Biochemist: A tryptophan on one of the target's helices stands out at this site. The target is a phage XkdN-like protein, or a domain of it: MQEAFYKENAKAFRERECSIAPRFQRDGKEMLWKIRAISQAENAEIWKKSGEDPKRYESMVLAASVVFPDLKGADLQDSYGVMGAENLLEKMLTAGEFASLQEAVEAVNQ

The binder is a nanobody, numbered sequentially, and starts as: EVQLVESGGGVVQPGGSLRLSCVASRINFALWAMAWYRQTPGNQRDWLATISSGGDTRYADSVKGRFTVSRDNAKNTVYLQMNSLRPEDTALYYCRDLILGYWGQGTLVTVSS

This is the structural model for those sequences.
Amino acid sequence: MQEAFYKENAKAFRERECSIAPRFQRDGKEMLWKIRAISQAENAEIWKKSGEDPKRYESMVLAASVVFPDLKGADLQDSYGVMGAENLLEKMLTAGEFASLQEAVEAVNQ
Amino acid sequence: EVQLVESGGGVVQPGGSLRLSCVASRINFALWAMAWYRQTPGNQRDWLATISSGGDTRYADSVKGRFTVSRDNAKNTVYLQMNSLRPEDTALYYCRDLILGYWGQGTLVTVSS
């Protein structure tokens, strides 16, 4: 029935807890990342805010998809000396960890 | 794993046209922006054009007015229509997805008499 497509009857966007960067730990236990799917409207807005720059778009899509850790947190950004969640990702992650995040974000949007 | 496969390259005379295709697999193609680049020997890859998931396009000044990027999301394909080709357009042409950052193998375009 068409009612299945109403927002209140649809399941929420997918979220996953993923291992992205094992070196972030608390009490010897790896802190998992929480990643969410984005809507097409969000994707279009990110494209616009990126100034249509491929490099900025890549980082901004990732930053928008991360639920945990809170990349918008001022204390976290300050600890790496950056402003902006996308700039934080580029500074805090190794190239391999960044690639792992890219794969997780792509996968959650299926 | 993600694959990007470019095709449509070849030898063409100056002033001619070619249409390149890039077929993507194992990626949510319709969601992500795509880009075209080209590379000559000994040089870095030069950005040429970008197309958003919604079809918005942007071009490098060197190709604006001559090249057109488009996409067919039903076929997981991005295209580069190249018109008014010049010898300096001779290069290996690559597509790239802008979420995972994969490159295709490239397709060779040669512009000469």
């Amino acid at each position: 029935m068409q009612e299945a497509f109403y927002k209140e009857n649809a399941k929420a966007f997918r979220e996953r807890e993923c291992s992205i960067a094992p070196r972030f730990q608390r009490d010897g236990k790896e802190m998992l990342w929480k990643i969410r799917a984005i809507s097409q409207a969000e994707n279009a807005e990110i494209w616009k805010k990126s100034g249509e720059d491929p490099k900025r778009y890549e980082s901004m899509v990732l930053a928008a998809s991360v639920v945990f850790p809170d990349l918008k947190g001022a204390d976290l950004q300050d600890s790496y000396g950056v402003m902006g969640a996308e700039n934080l990702l580029e500074k805090m992650l190794t190239a391999g960890e960044f690639a792992s995040l890219q794969e997780a974000v792509e996968a959650v949007n299926q | 794993e993600v694959q990007l496969v470019e095709s449509g390259g070849g030898v063409v005379q100056p002033g001619g046209s070619l249409r390149l295709s890039c077929v993507a697999s194992r990626i949510n193609f319709a969601l992500w922006a795509m880009a075209w680049y080209r590379q000559t020997p000994g040089n870095q890859r030069d950005w040429l054009a970008t197309i958003s998931s919604g079809g918005d396009t942007r071009y490098a000044d060197s190709v604006k007015g001559r090249f057109t990027v488009s996409r067919d999301n039903a076929k997981n394909t991005v295209y580069l229509q190249m018109n008014s080709l010049r010898p300096e357009d001779t290069a290996l042409y690559y597509c790239r997805d802008l979420i995972l950052g994969y490159w295709g193998q490239g397709t060779l375009v040669t512009v000469s008499s």

Structural biologist: That is the target's Trp47. Every structure here is a model, and every binding verdict a prediction drawn from it, not a measurement.

Biochemist: I'll give swaps in the binder and their contacts on the target. CDR3's Leu100 lies against Gln102, Glu103 and Glu106. How does L100Y stack up against the start, our incumbent?

Structural biologist: Far behind in predicted binding, with no reliable pose. The ring may be too bulky against that helix.

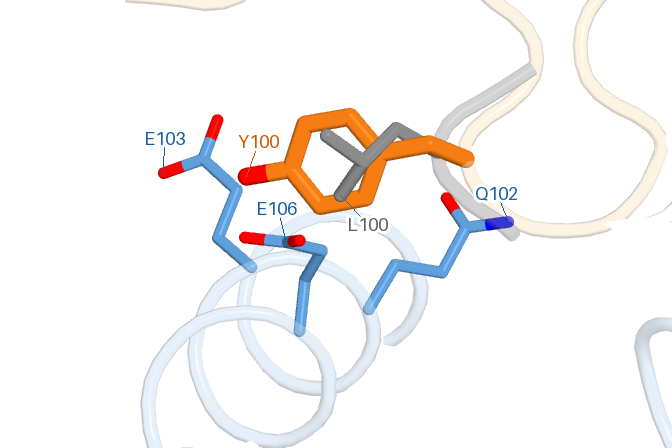
L100Y overlaid on the earlier pose near Gln102, Glu103 and Glu106, with the old side chain gray, the new orange and target residues blue. These views use one predicted model apiece and draw its polar contacts as dashes; the text counts only contacts that most of the models share.

Biochemist: Rank I27H, I99T and L100H together against the incumbent. All three old residues touch Glu106, and Ile99 also meets Val61 and hydrogen-bonds to Gln102 through its backbone.

Structural biologist: The incumbent is predicted to bind far more strongly. The variant's placement is uncertain, perhaps because three greasy side chains turn polar at once.

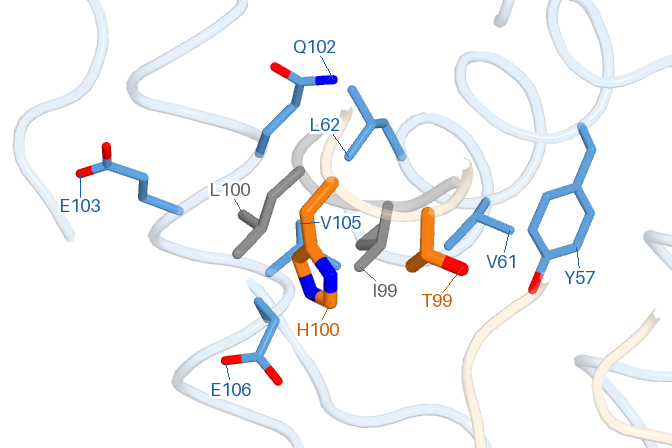
I99T and L100H overlaid on the earlier pose near Val61, Gln102 and Glu106.

Biochemist: Suppose N28L, R58W and L98I are present. Asn28 hydrogen-bonds to Glu106 and Asn109, Arg58 to Gly51's backbone, and Leu98 rests on Pro54 and Tyr57. A poorer binder?

Structural biologist: Yes, predicted much poorer, without a trustworthy pose. Leucine cannot make Asn28's side-chain hydrogen bonds, but any of the three could be responsible.

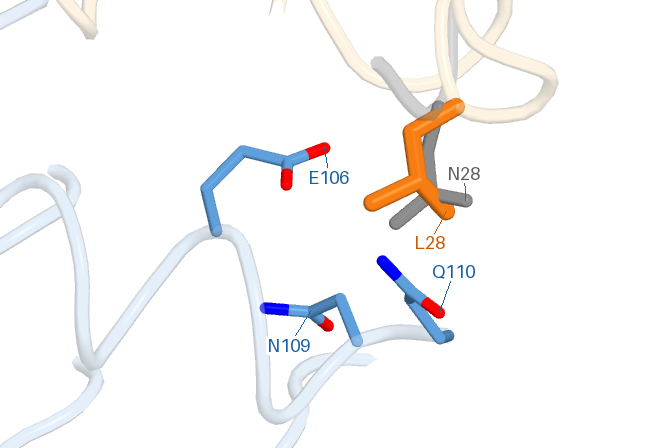
N28L overlaid on the earlier pose near Glu106, Asn109 and Gln110.

Biochemist: Good or bad: T50L with I99Y? CDR2's Thr50 touches the target's Trp47, and Ile99 sits against Val61 and Glu106.

Structural biologist: Bad, the prediction says, and no pose is convincing. Tyrosine may crowd its spot, though this step cannot separate the swaps.

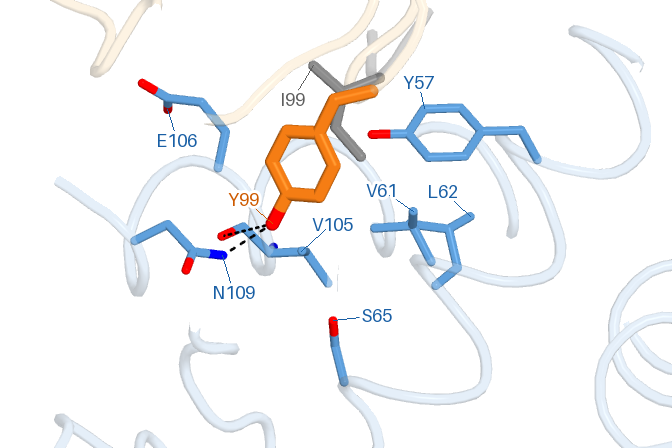
I99Y near Tyr57, Val61, Val105 and Glu106.

Biochemist: Classify N28Y, D56E and L100I. Asn28 bonds to Glu106, Asp56 sits near the like-charged Glu52, and Leu100 leans on Gln102, Glu103 and Glu106.

Structural biologist: Strongly detrimental to predicted affinity, with the docking unresolved. Glutamate keeps the unfavorable charge, while the other swaps may disturb the fit around Glu106.

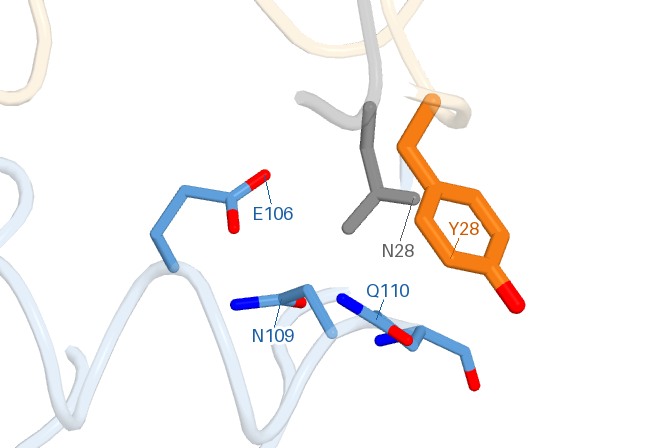
N28Y overlaid on the earlier pose near Glu106, Asn109 and Gln110.

Biochemist: What are I27P, A30V and Y102R likely to do? Ile27 touches Glu106, Ala30 has no steady partner, and Tyr102 grazes Glu103.

Structural biologist: Diminish predicted binding sharply. No dependable pose emerges. Proline or valine could reshape CDR1, but neither is tested alone.

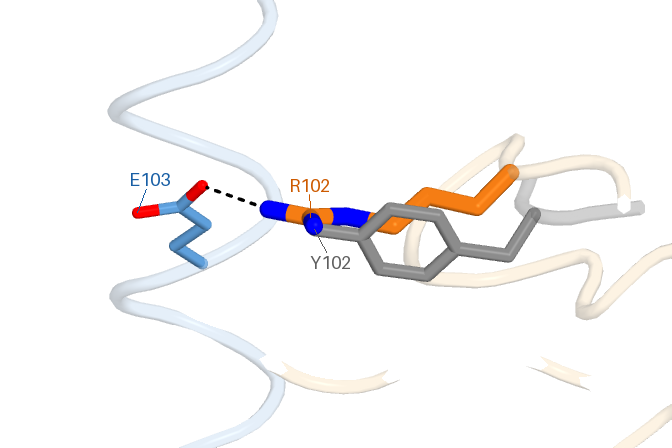
Y102R near Glu103.

Biochemist: Ala33 in CDR1 nestles against the target's Trp47 and Tyr57. How does A33L compare?

Structural biologist: Far behind the incumbent in the model, which cannot place it firmly. Those rings probably leave room for little more than a methyl group.

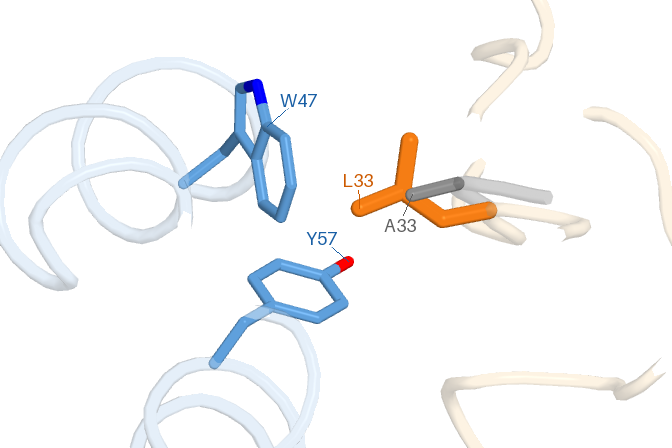
A33L near the target's Trp47 and Tyr57.

Biochemist: Arg58 hydrogen-bonds to Gly51's backbone and lies along Glu52. Which binds more strongly, R58E or the incumbent?

Structural biologist: The incumbent, by a wide predicted margin. The variant's pose is unsettled, but glutamate presumably loses the hydrogen-bond donor and repels Glu52.

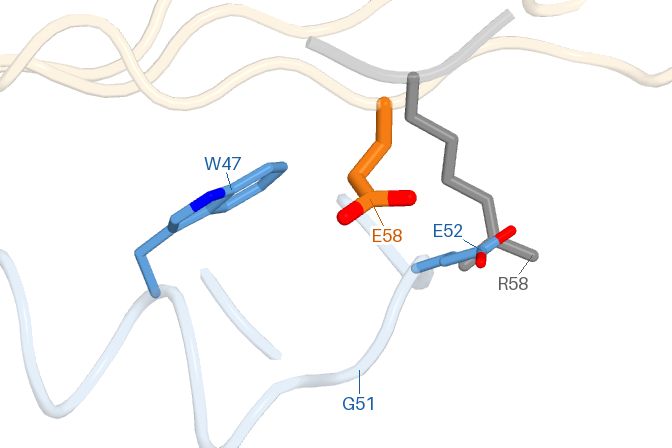
R58E near the target's Trp47, Gly51 and Glu52.

Biochemist: Leu31 touches Asn43 and Asn109, and its backbone bonds to Asn43. Would L31N make a poorer binder?

Structural biologist: Yes, much poorer by prediction, with no clear pose. Despite its polar neighbors, this position may need a nonpolar surface.

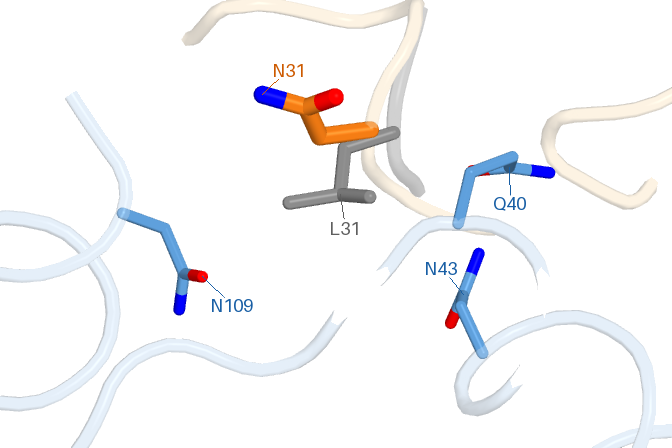
L31N near Gln40, Asn43 and Asn109.

Biochemist: Ile27 rests on Glu106, and Thr57 just brushes Glu52. Is I27Q with T57S good or bad?

Structural biologist: Bad for modelled binding, and the pose is doubtful. Losing isoleucine's packing is plausible as a cause, but unproven.

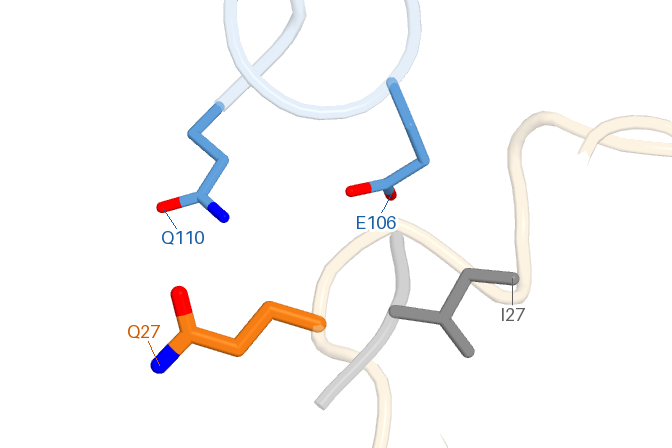
I27Q overlaid on the earlier pose near Glu106 and Gln110.

Biochemist: Back to Leu31, against Asn43 and Asn109. Is L31D enhancing, neutral or detrimental?

Structural biologist: Predicted to be severely detrimental, again without a firm pose. Neutral asparagine also loses, so polarity seems a likelier problem than charge alone.

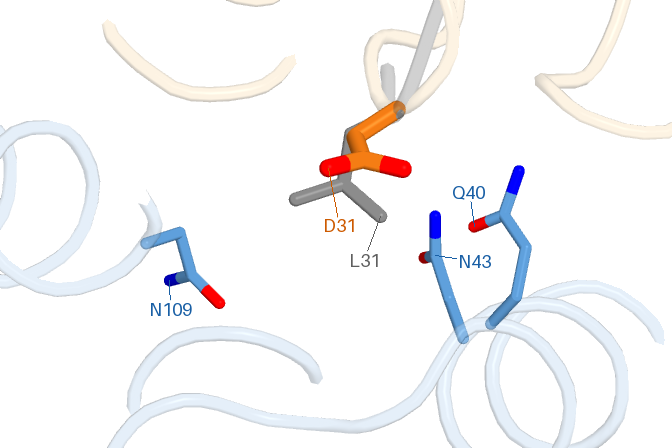
L31D overlaid on the earlier pose near Gln40, Asn43 and Asn109.

Biochemist: What should L31N, L98N and I99S do? Leu31 meets Asn43, Leu98 covers Pro54 and Tyr57, and Ile99 touches Val61.

Structural biologist: Greatly diminish expected binding. No placement is credible. Hydrophobic packing is probably lost, but L31N alone already costs heavily, so we learn little about the others.

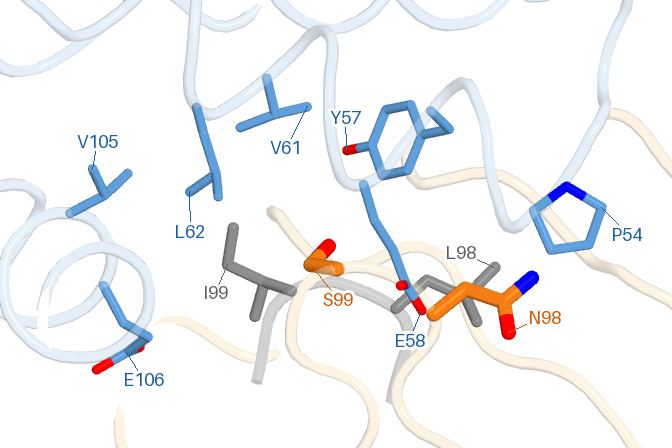
I99S and L98N overlaid on the earlier pose near Pro54, Tyr57 and Val61.

Biochemist: How does L31D with S53T stack up? Leu31 contacts Asn43 and Asn109, while Ser53 skims Gln40 and Asn43.

Structural biologist: Far behind, as computed, and its position stays ambiguous. Threonine apparently cannot offset the aspartate.

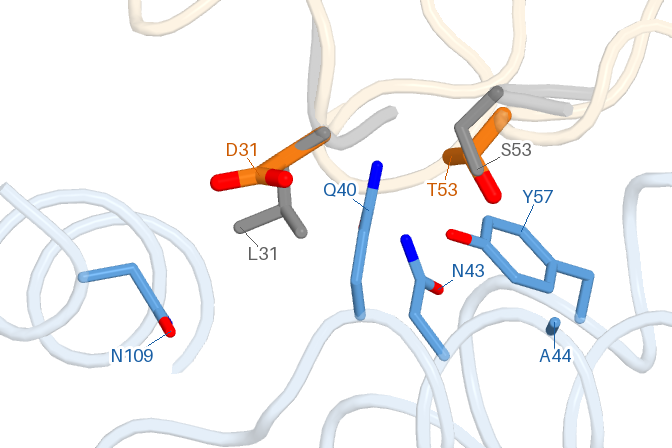
L31D and S53T overlaid on the earlier pose near Gln40, Asn43 and Asn109.

Biochemist: Rank R58K, D97Q and Y102R together against the incumbent. Arg58 engages Gly51 and Glu52, Asp97 grazes Glu58, and Tyr102 grazes Glu103.

Structural biologist: The variant is predicted stronger and becomes the incumbent. Lys58 keeps arginine's contacts, Gln97 brushes Glu106, and Arg102 forms a salt bridge with Glu103. Ile27 and Asn28 lose contacts with Glu106, while Arg26 reaches Gln110. Positive charge plausibly suits this acidic surface, but no swap earns sole credit, and Y102R also appears in an earlier loser.

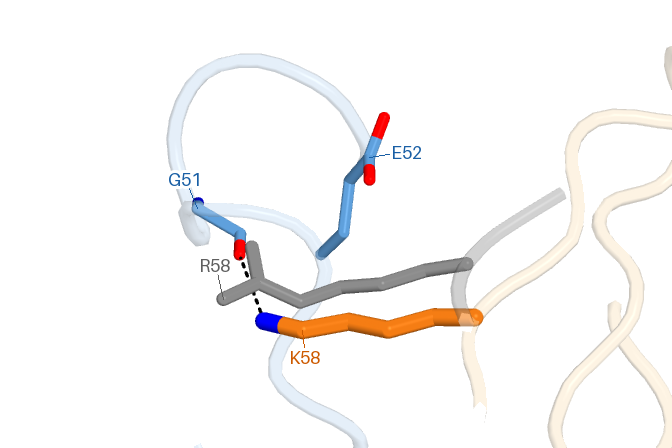
R58K near Gly51 and Glu52.

Biochemist: Suppose we add L31P and T50M. Leu31 now touches Gln40, Asn43 and Asn109, and Thr50 the target's Trp47. A poorer binder?

Structural biologist: No, a better one by prediction, so both carry forward. Pro31 sheds leucine's packing but keeps the backbone bond to Asn43. Met50 spans the target's Trp47 and Pro54, and Asp56 joins it against that tryptophan, while Arg26 loses Gln110. Proline may stiffen CDR1 while staying nonpolar, and flexible methionine may cover the rings better. Their shares are unknown.

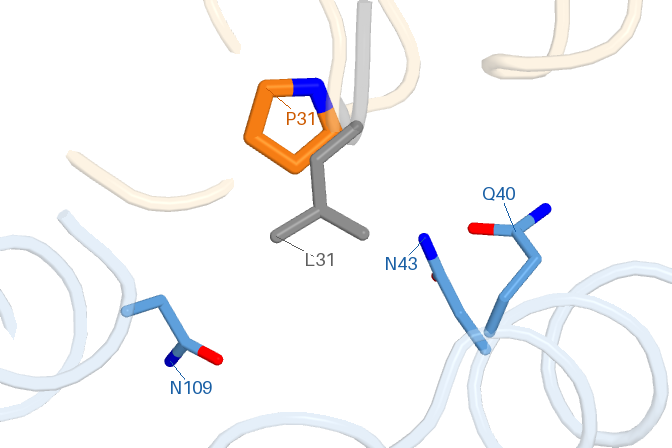
L31P near Gln40, Asn43 and Asn109.

Biochemist: Gln97 only brushes Glu106. Good or bad: Q97D, restoring the aspartate?

Structural biologist: Good, with a large predicted gain, and it is kept. Asp97 merely grazes Glu58, so its own contacts don't explain that. Tyr37 gains Pro54 and Leu98 gains Glu58, while Ile99 leaves Val61 and Trp32 leaves Ile38. Aspartate may act indirectly by shaping CDR3.

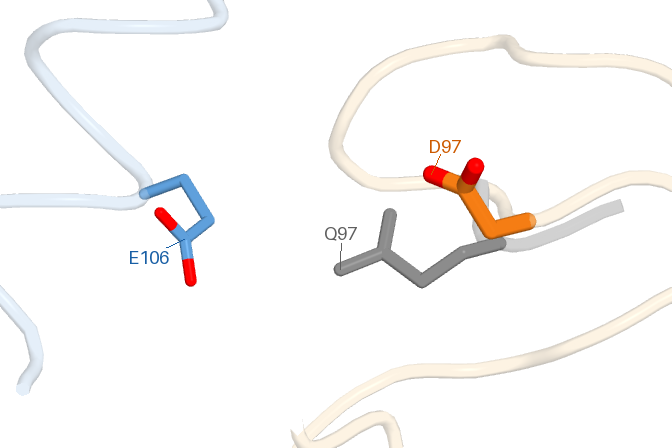
Q97D near Glu106.

Biochemist: Which design is best overall?

Structural biologist: This one, carrying L31P, T50M, R58K and Y102R. It is confidently modelled and predicted to bind far better than the start: EVQLVESGGGVVQPGGSLRLSCVASRINFAPWAMAWYRQTPGNQRDWLAMISSGGDTKYADSVKGRFTVSRDNAKNTVYLQMNSLRPEDTALYYCRDLILGRWGQGTLVTVSS

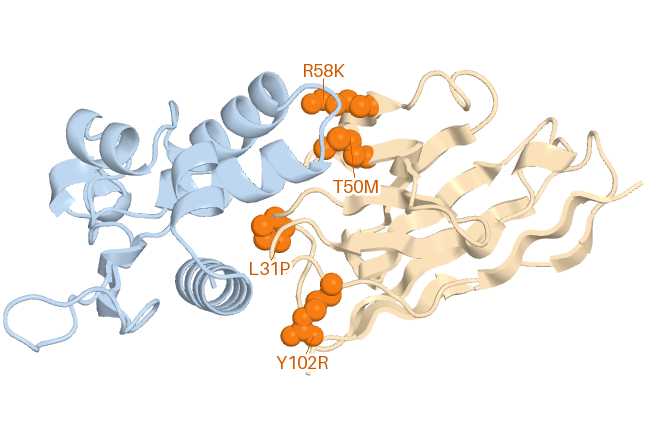
The final complex, target pale blue and binder pale orange, with side chains that differ from the start as orange spheres.

Biochemist: What does this target want?

Structural biologist: The predictions favor nonpolar cover for its Trp47, Pro54 and Tyr57, supplied by a small Ala33, Met50 and Leu98, with the binder's framework Tyr37 and Trp47 assisting. They favor a positive hydrogen-bond donor at binder position 58, facing Gly51 and Glu52, and a nonpolar residue at 31 whose backbone reaches Asn43. Aliphatic Ile27, Ile99 and Leu100 rest on the target's Glu106. Arg96 pairs with its Glu58, though no step tests that, and Arg102's salt bridge is not among the final contacts. Keep Asp97, and avoid bulk at 33, tyrosine at 100, glutamate at 58, and asparagine or aspartate at 31.